Ribose 5-phosphate isomerase B and a three-helix minibinder: side chains at a shared surface

The most distinctive feature of this site is a single glutamate, exposed on a helix of the target and approached by several polar side chains of the binder at once. The target is bacterial ribose 5-phosphate isomerase B, and the binder is a minibinder of 89 residues. The structures here are computed, and "better" or "worse" reflects predicted interfaces, not measured affinities.

Target sequence: MKIAIGADHGGYRLKDELVPIIEALGHEIEDVGCSCEQSVDYPDYALPVCEMVTSGKADRGILICGTGIGMSIAANKYPGIRCALVHDMFSAKATREHNDTNVLAMGERVIGPGVAAEIVKIWLETPFSNADRHIGRVNKVMELEKRFTVHP

Starting binder sequence: SLYEARRKFRKLSKEIRAKLTPEQKAEFNAEMFEVLLEGLSFLDEAWEAYLNADGEEKKAKSEFYYELSKELWENSTERAIELFAKIAA

Folding the sequences together gives this model.
């Protein structure tokens, strides 16, 4: 798969460790940055990842900041994104099977590269279940977004 | 540097996969991930120690982490070469 990945200054170190790991799983990486210590605004790095996922330029996205929370909030504002904040292997599997998430958010200060690699492997390899109840619930989530999105 | 060690691994791994069949690629990827995960598990303790430290101890923990990570990526590069030779033989 093609994976878009982004981080702010509080998440770039974990991003840099994960990039070669994701490639070692056989995926292609599009790294939107950042790659520096200078303070940046995390929504500026969420935006291009979300854009690539919704346009089909990437199959899924990964976003990292200090806690992952800011990235998850920002990504979920982007129409068509279902972003999961995940720091454990059970949630990594469940969010794919149940919620058909297309973006993963994580915190550099919450988990290390070993746990992150296991989470990413599970999240990338777990298919959506396609159970009727989960399809229906995901459709209701997307209807909420459609209902409250303001068009220019 | 750690940056150079990772870059070398990424470049070599890409070159190796370009020379493999789909079946060989799947074997290479699966075995390479097992090698990486073993090393990454040791990094988690150093990562946590670095993040939780302060002052002079934080600098020392950071340097320790970067040395371990650099060794991981250098060893992983050597392991990738060995694995390619085995699979492509």
């Amino acid at each position: 798969m093609k994976i878009a990945i982004g981080a702010d200054h509080g998440g770039y170190r974990l991003k840099d460790e994960l990039v070669p790991i994701i490639e070692a799983l056989g995926h292609e990486i599009e790294d939107v940055g950042c790659s520096c210590e200078q303070s940046v605004d995390y929504p500026d790095y969420a935006l291009p990842v979300c854009e690539m996922v919704t346009s089909g330029k990437a199959d899924r996205g990964i976003l990292i900041c200090g806690t992952g929370i800011g990235m998850s909030i920002a990504a979920n504002k982007y129409p068509g994104i279902r972003c999961a904040l995940v720091h454990d292997m059970f949630s990594a599997k469940a969010t794919r099977e149940h919620n058909d998430t297309n973006v993963l958010a994580m915190g550099e200060r919450v988990i290390g590269p070993g746990v992150a690699a296991e989470i990413v492997k599970i999240w990338l390899e777990t298919p959506f279940s396609n159970a009727d109840r989960h399809i229906g619930r995901v459709n209701k989530v997307m209807e909420l977004e459609k209902r409250f999105t303001v068009h220019p | 540097s750690l940056y150079e060690a990772r870059r070398k691994f990424r470049k070599l791994s890409k070159e190796i996969r370009a020379k493999l069949t789909p079946e060989q690629k799947a074997e290479f990827n699966a075995e390479m991930f097992e090698v990486l995960l073993e090393g990454l598990s040791f990094l988690d303790e150093a990562w946590e120690a670095y993040l939780n430290a302060d002052g002079e101890e934080k600098k020392a923990k950071s340097e320790f982490y970067y040395e371990l990570s650099k060794e991981l990526w250098e060893n992983s590069t050597e392991r990738a070469i060995e694995l390619f030779a085995k699979i492509a033989a």

That glutamate is the target's Glu17. In the starting model, binder Arg6 forms a salt bridge with it and with neighboring Asp16, while binder Tyr65, Ser69 and Trp73, all on helix 3, hydrogen-bond to it. Beside this acidic patch lies a greasy strip of the target, Pro20, Ile21 and Leu25, covered by binder Phe9, Phe33 and Leu40. Farther along, the target's loop from Glu108 to Gly112 and the start of the next helix meet binder Asp44 and Trp47, both on helix 2. The starting binder is the first parent sequence.

The first variant combines Arg6 to Leu with Asp44 to Asn. With these replacements, the binder is expected to bind just as tightly, so the parent sequence stays. Arg6, on helix 1, loses its salt bridges to target Asp16 and Glu17, and Leu6 merely packs against both. Asn44 keeps everything Asp44 had: packing on Gly112 and Gly114, and hydrogen bonds to the backbone of Gly114 and Val115. Asn is close to Asp in size and still polar, which probably explains why it fits here without the charge.

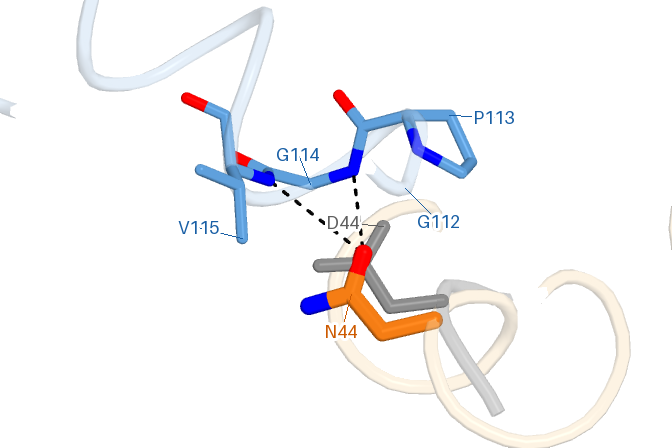
Asp44 to Asn beside target Gly112, Pro113, Gly114 and Val115, with the old side chain gray, the new one orange and the target's residues blue. Dashes in these pictures mark polar contacts in a single prediction; the discussion ignores those that don't recur across predictions.

Next come Leu40 to Tyr and Trp47 to Met, both on helix 2. The predicted interface of this pair is likely far worse than that of the parent sequence, which is retained. Tyr40 gains a hydrogen bond to the backbone of target Glu17 and still packs on Ile21 and Pro113. Trp47 had packed broadly on the target, from Arg13 to Pro113, and hydrogen-bonded to the backbone of Glu108 and Ile111; Met47 only grazes Glu108 and Pro113. Methionine's side chain cannot replace those hydrogen bonds, a likely part of the loss, though the pair does not separate the two effects.

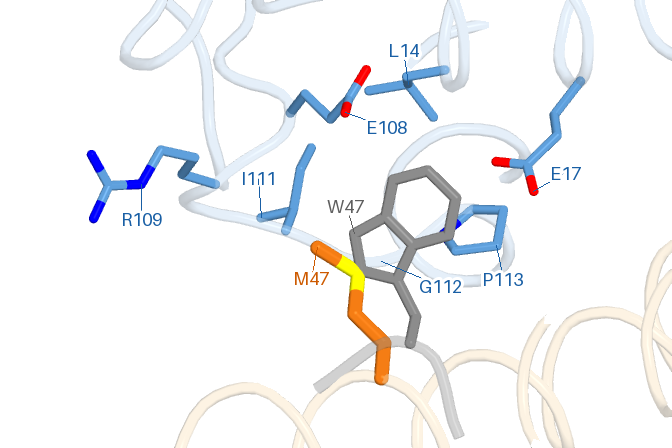
Trp47 to Met near target Leu14, Glu17, Glu108, Arg109, Ile111, Gly112 and Pro113.

Another variant joins Arg6 to Leu with Ser69 to Pro. Of the two, the parent sequence and this variant, neither is the better predicted binder, and the parent remains. Leu6 packs on target Asp16 and Pro20 in place of the salt bridges. On helix 3, Pro69 loses Ser69's hydrogen bond to Glu17 and scarcely meets it. Trp47 also gives up some packing. Proline is generally a risky choice inside a helix, but no cost appears in this prediction; perhaps the site's other contacts to Glu17 are enough.

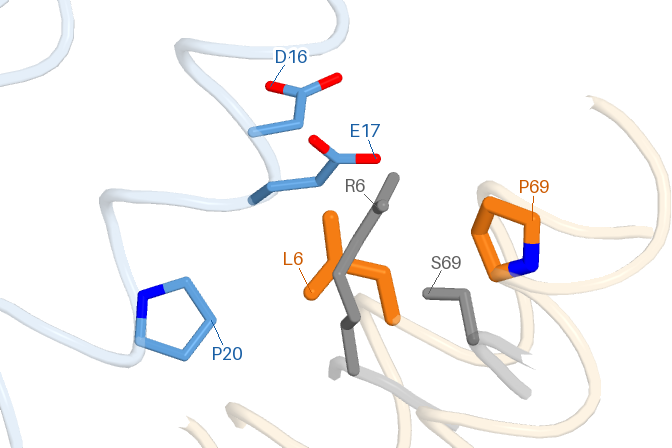
Arg6 to Leu and Ser69 to Pro, with target Asp16, Glu17 and Pro20.

Asp44 to Glu is tested alone. The replacement is expected to lower affinity for the target, and the parent sequence is kept. The contacts do not explain why: Glu44 still packs on target Gly112 and Gly114 and hydrogen-bonds to the backbone of Gly114 and Val115. The charge is unchanged, so the longer side chain is the likeliest culprit, perhaps fitting less comfortably against this loop.

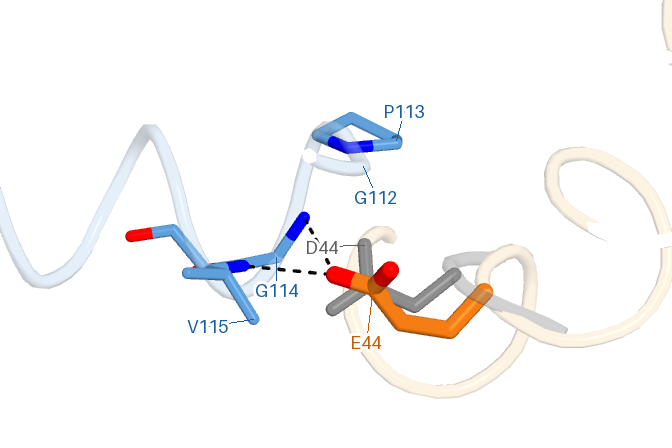
Asp44 to Glu against target Gly112, Pro113, Gly114 and Val115.

Tyr66 to Met, on helix 3, makes predicted binding no different, and the parent sequence stands. Tyr66 lightly brushes target Arg13, and Met66 has no lasting contact with the target. Binder Trp73 also stops packing on Ile21. So little was held at position 66 that there was probably little to lose.

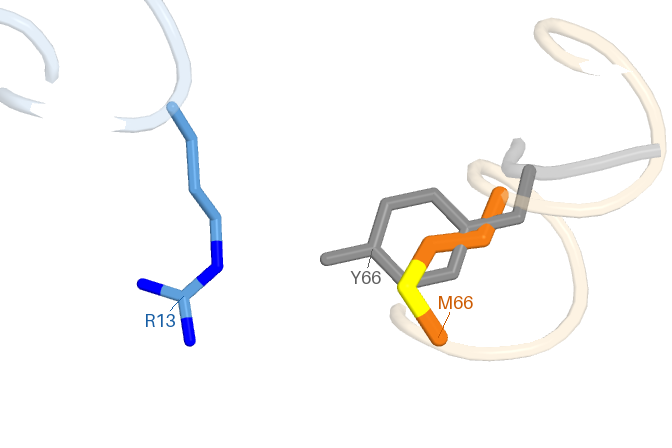
Tyr66 to Met near target Arg13.

If we introduce Leu37 to Glu, what we expect to see is steady binding, without a change of parent. Position 37, on helix 2, packs on target Glu118 before and after. The new side chain brings one negative charge near another, normally unfavorable, yet no penalty is predicted. The two charges may be open enough to water for their repulsion to be muted.

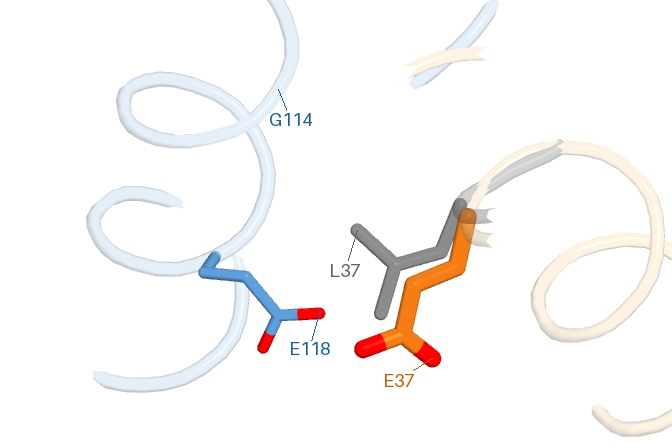
Leu37 to Glu near target Gly114 and Glu118.

With Glu4 to Lys, near the start of helix 1, the binder is expected to bind just as tightly, and the parent sequence is unchanged. Neither side chain has a steady contact with the target. Reversing a charge here seems to matter little, plausibly because no target residue is near enough to respond strongly.

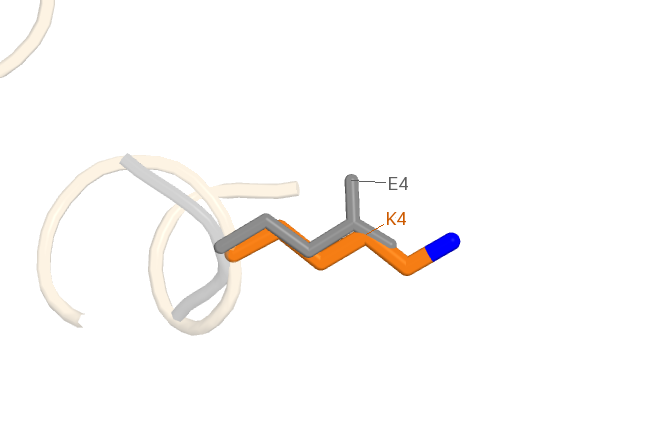
Glu4 to Lys, with no target residue close enough to be drawn.

Trp47 to Gln is paired with Leu51 to Ile on helix 2. The predicted interface is likely equal to that of the parent sequence, which stays in place. Gln47 gives up most of the tryptophan's packing and its hydrogen bond to the backbone of target Ile111, but keeps the one to the backbone of Glu108 and still packs on Pro113. Ile51 packs on Arg109, as Leu51 did. Gln's polar side chain can preserve a hydrogen bond that Met cannot, which may be why this pair holds up.

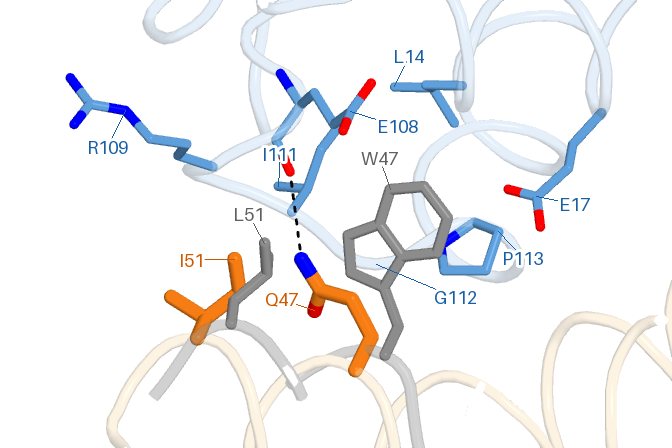
Trp47 to Gln and Leu51 to Ile, with target Leu14, Glu17, Glu108, Arg109, Ile111, Gly112 and Pro113.

The next variant carries Ser62 to Glu on helix 3. Of the two, the parent sequence and the variant, the better predicted binder is the variant, and Glu62 is carried forward in a new parent. Ser62 had no steady contact with the target; Glu62 forms a salt bridge with target Arg13, despite lying close to the target's own negative Glu37. Binder Tyr66 now hydrogen-bonds to Arg13 as well, while Trp47 loses its packing on Leu14 and Gly112. Opposite charges meeting at Arg13 are the likely source of the gain.

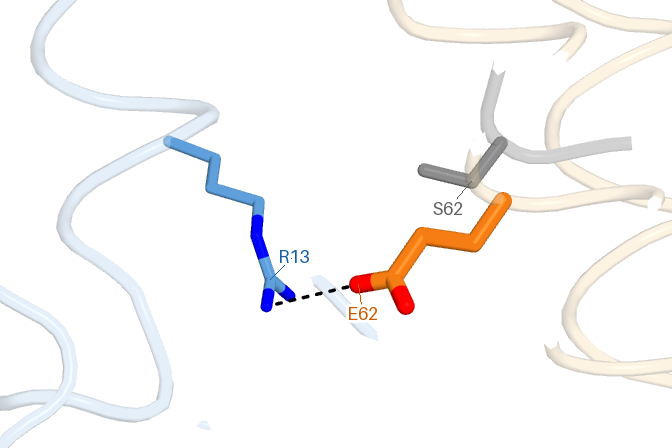
Ser62 to Glu facing target Arg13.

Phe64 to Asp, also on helix 3, is expected to lower affinity for the target, so the parent sequence with Glu62 remains. Neither side chain has a steady contact with the target, and Trp47 even regains packing on Leu14 and Gly112, so the contacts do not account for the result. A charged residue replacing a large hydrophobic one may instead disturb the binder's own packing.

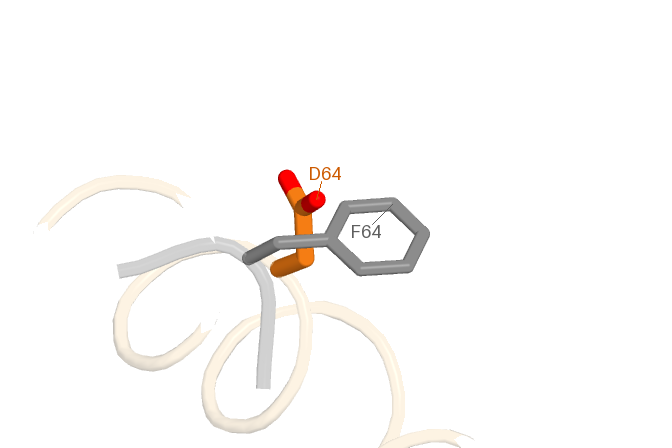
Phe64 to Asp, with no target residue near enough to be drawn.

Trp47 to Tyr makes predicted binding no different, and the parent sequence is kept. In this parent, Trp47 hydrogen-bonds to the backbone of target Glu108 and packs on Glu108 and Pro113. Tyr47 retains that hydrogen bond and packs on Ile111, Gly112 and Pro113. Another aromatic ring with a polar group is probably a close enough substitute.

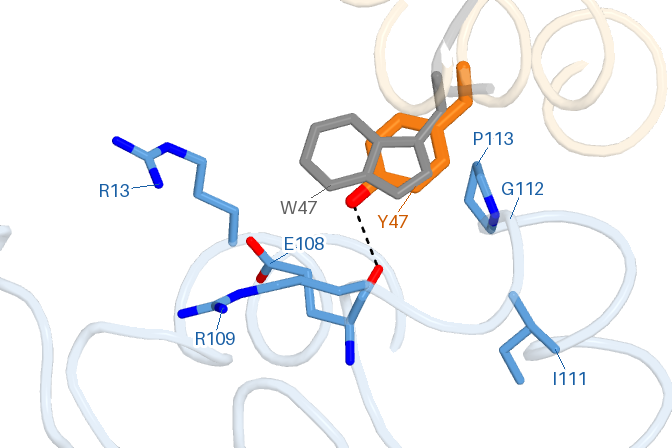
Trp47 to Tyr among target Arg13, Glu108, Arg109, Ile111, Gly112 and Pro113.

If we introduce Trp47 to Ser, what we expect to see is looser binding, and the parent sequence stays. Ser47 loses the hydrogen bond to the backbone of Glu108 and only skims Pro113. Serine is polar, but probably too small to fill the tryptophan's place.

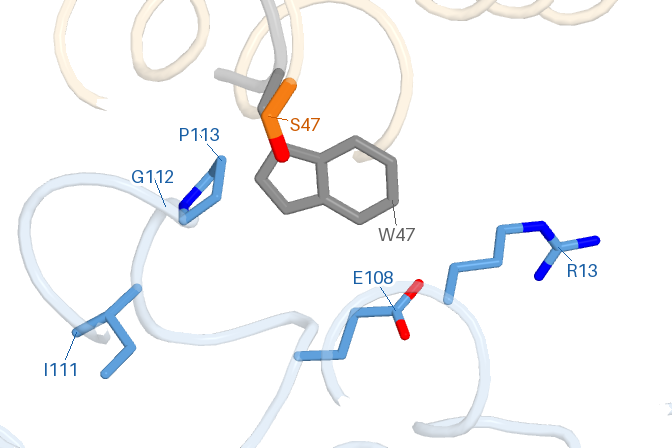
Trp47 to Ser near target Arg13, Glu108, Ile111, Gly112 and Pro113.

Arg6 to Leu returns, now with Glu31 to Lys on helix 2. With both replacements, the binder is expected to bind more tightly, and both join Glu62 in the new parent sequence. Arg6 had held target Asp16 through a salt bridge and a hydrogen bond to its backbone; Leu6 packs on Asp16 and Glu17 instead. Lys31, like Glu31, has no steady contact with the target. Binder Tyr3 newly packs on Tyr12, Arg13 and Asp16, while Tyr66 loses its hydrogen bond to Arg13. The added packing by Tyr3 may help, but the pair leaves open which replacement matters.

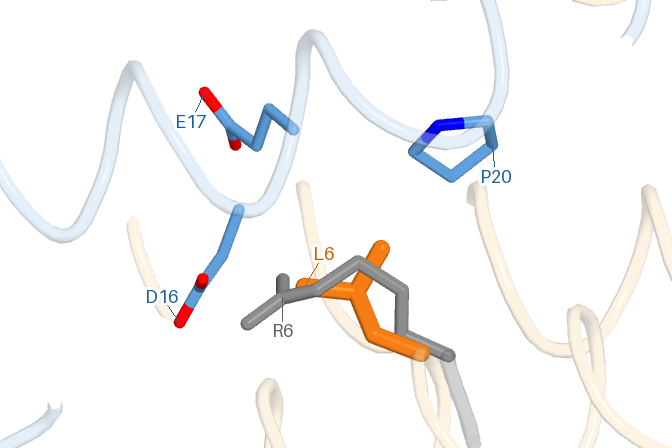
Arg6 to Leu beside target Asp16, Glu17 and Pro20.

Leu51 to Trp is tried on this parent. Its predicted interface is likely worse than that of the parent sequence, which is retained. Trp51 still packs on target Arg109, but Trp47 moves onto Arg109, Val110 and Ile111, and Tyr3 loses its packing on Tyr12, Arg13 and Asp16. The bulkier side chain probably crowds its surroundings.

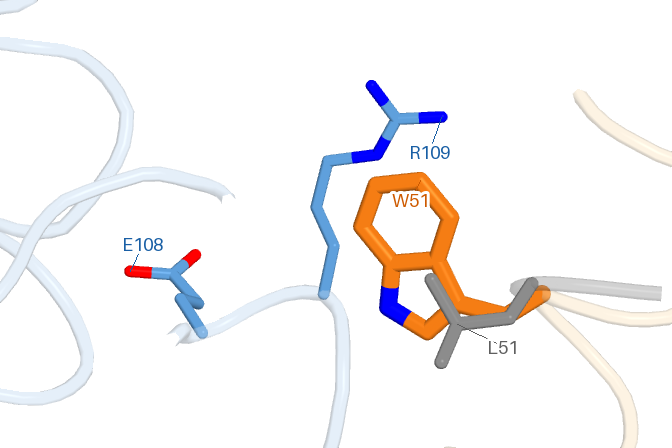
Leu51 to Trp near target Glu108 and Arg109.

Tyr50 to Trp sits one position earlier on helix 2. Of the two, the variant and the parent sequence, the better predicted binder is the parent, which stays. Position 50 has no steady contact with the target in either case. Even so, Trp47 again shifts onto Arg109, Val110 and Ile111, and Tyr3 again loses its three partners. The larger ring may act indirectly, by disturbing neighbors within the binder.

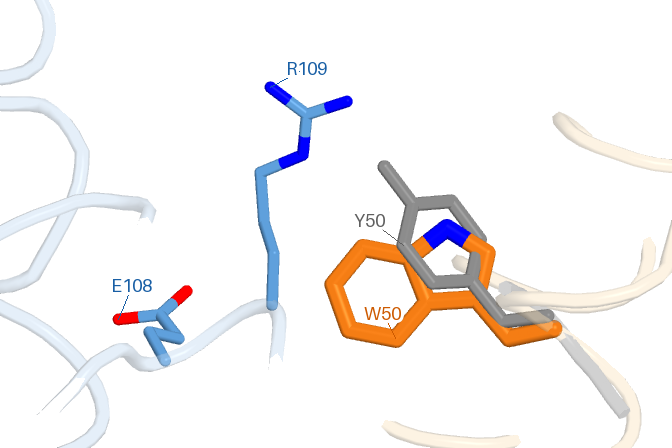
Tyr50 to Trp, with target Glu108 and Arg109.

Leu40 to Ala is combined with Leu51 to Trp. Together they are expected to leave affinity for the target intact, so the parent sequence does not change. Ala40 loses packing on target Ile21 but keeps Pro113, and its backbone still hydrogen-bonds with that of Gly114. Trp51 packs on Arg109. Tyr3 loses its contacts here too, so that loss alone does not settle the outcome. The smaller Ala may make room for Trp51, though the contacts do not prove it.

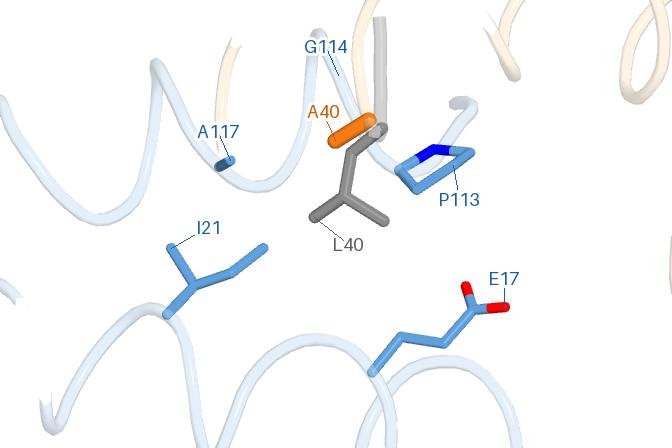
Leu40 to Ala near target Glu17, Ile21, Pro113, Gly114 and Ala117.

Phe33 to Ile and Leu40 to Met, both on helix 2, make predicted binding no different, and the parent sequence stands. Ile33 keeps packing on target Ile21 and Leu25, adds Ala24 and loses Lys121. Met40 exchanges Ile21 for Glu17 and Ala117, holds Pro113, and keeps the backbone hydrogen bond with Gly114. All four side chains are hydrophobic, which probably explains the even result.

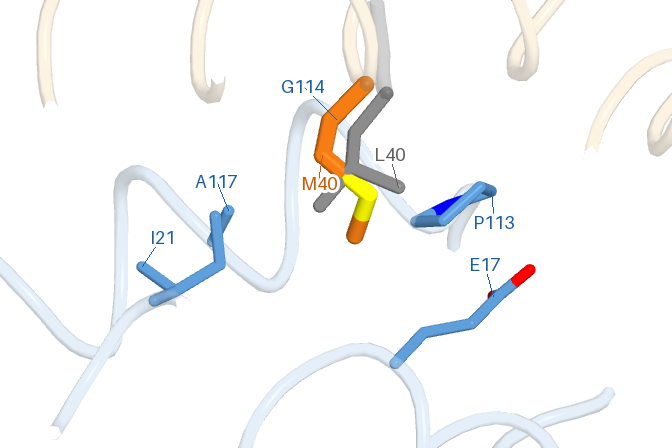
Leu40 to Met near target Glu17, Ile21, Pro113, Gly114 and Ala117.

The best design overall is therefore the parent sequence carrying Arg6 to Leu, Glu31 to Lys and Ser62 to Glu, predicted to bind better than the starting binder.

Final binder sequence: SLYEALRKFRKLSKEIRAKLTPEQKAEFNAKMFEVLLEGLSFLDEAWEAYLNADGEEKKAKEEFYYELSKELWENSTERAIELFAKIAA

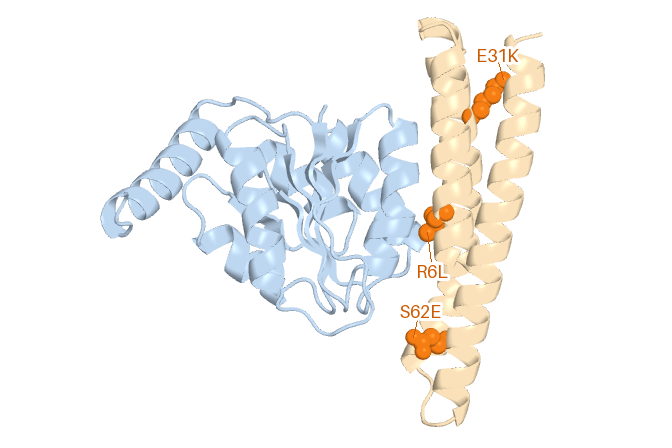
The whole final complex, with the target pale blue, the binder pale orange, and the side chains that differ from the start shown as orange spheres.

What this target wants, as far as the predictions favor anything, is a binder matched to three areas. Around Arg13 and Glu17, polar and acidic groups are useful: Tyr65 reaches both residues in the final model, and Glu62 is the one replacement that improves the prediction alone. Its salt bridge is not among the final model's steady contacts, however, so that explanation stays tentative. Position 6 accepts Leu in place of Arg, with the gain seen only alongside Lys31.

Along Pro20, Ile21, Leu25 and Pro113, positions 33 and 40 need hydrophobic side chains, whose exact shape seems flexible; Ala40 was tolerated only in company with Trp51, and Tyr40 was tested only in a poor pair.

At the loop, position 47 needs a side chain large enough to pack and able to hydrogen-bond to the backbone of Glu108. Trp and Tyr suit it, Gln holds up in a pair, Ser is worse, and Met appears only in the pair that fared worst. Position 44 favors the short Asp or, in a pair, Asn, over the longer Glu. The predictions also advise against Trp at position 50, against Trp at 51 on its own, and against a charge at position 64, even though positions 50 and 64 do not steadily touch the target.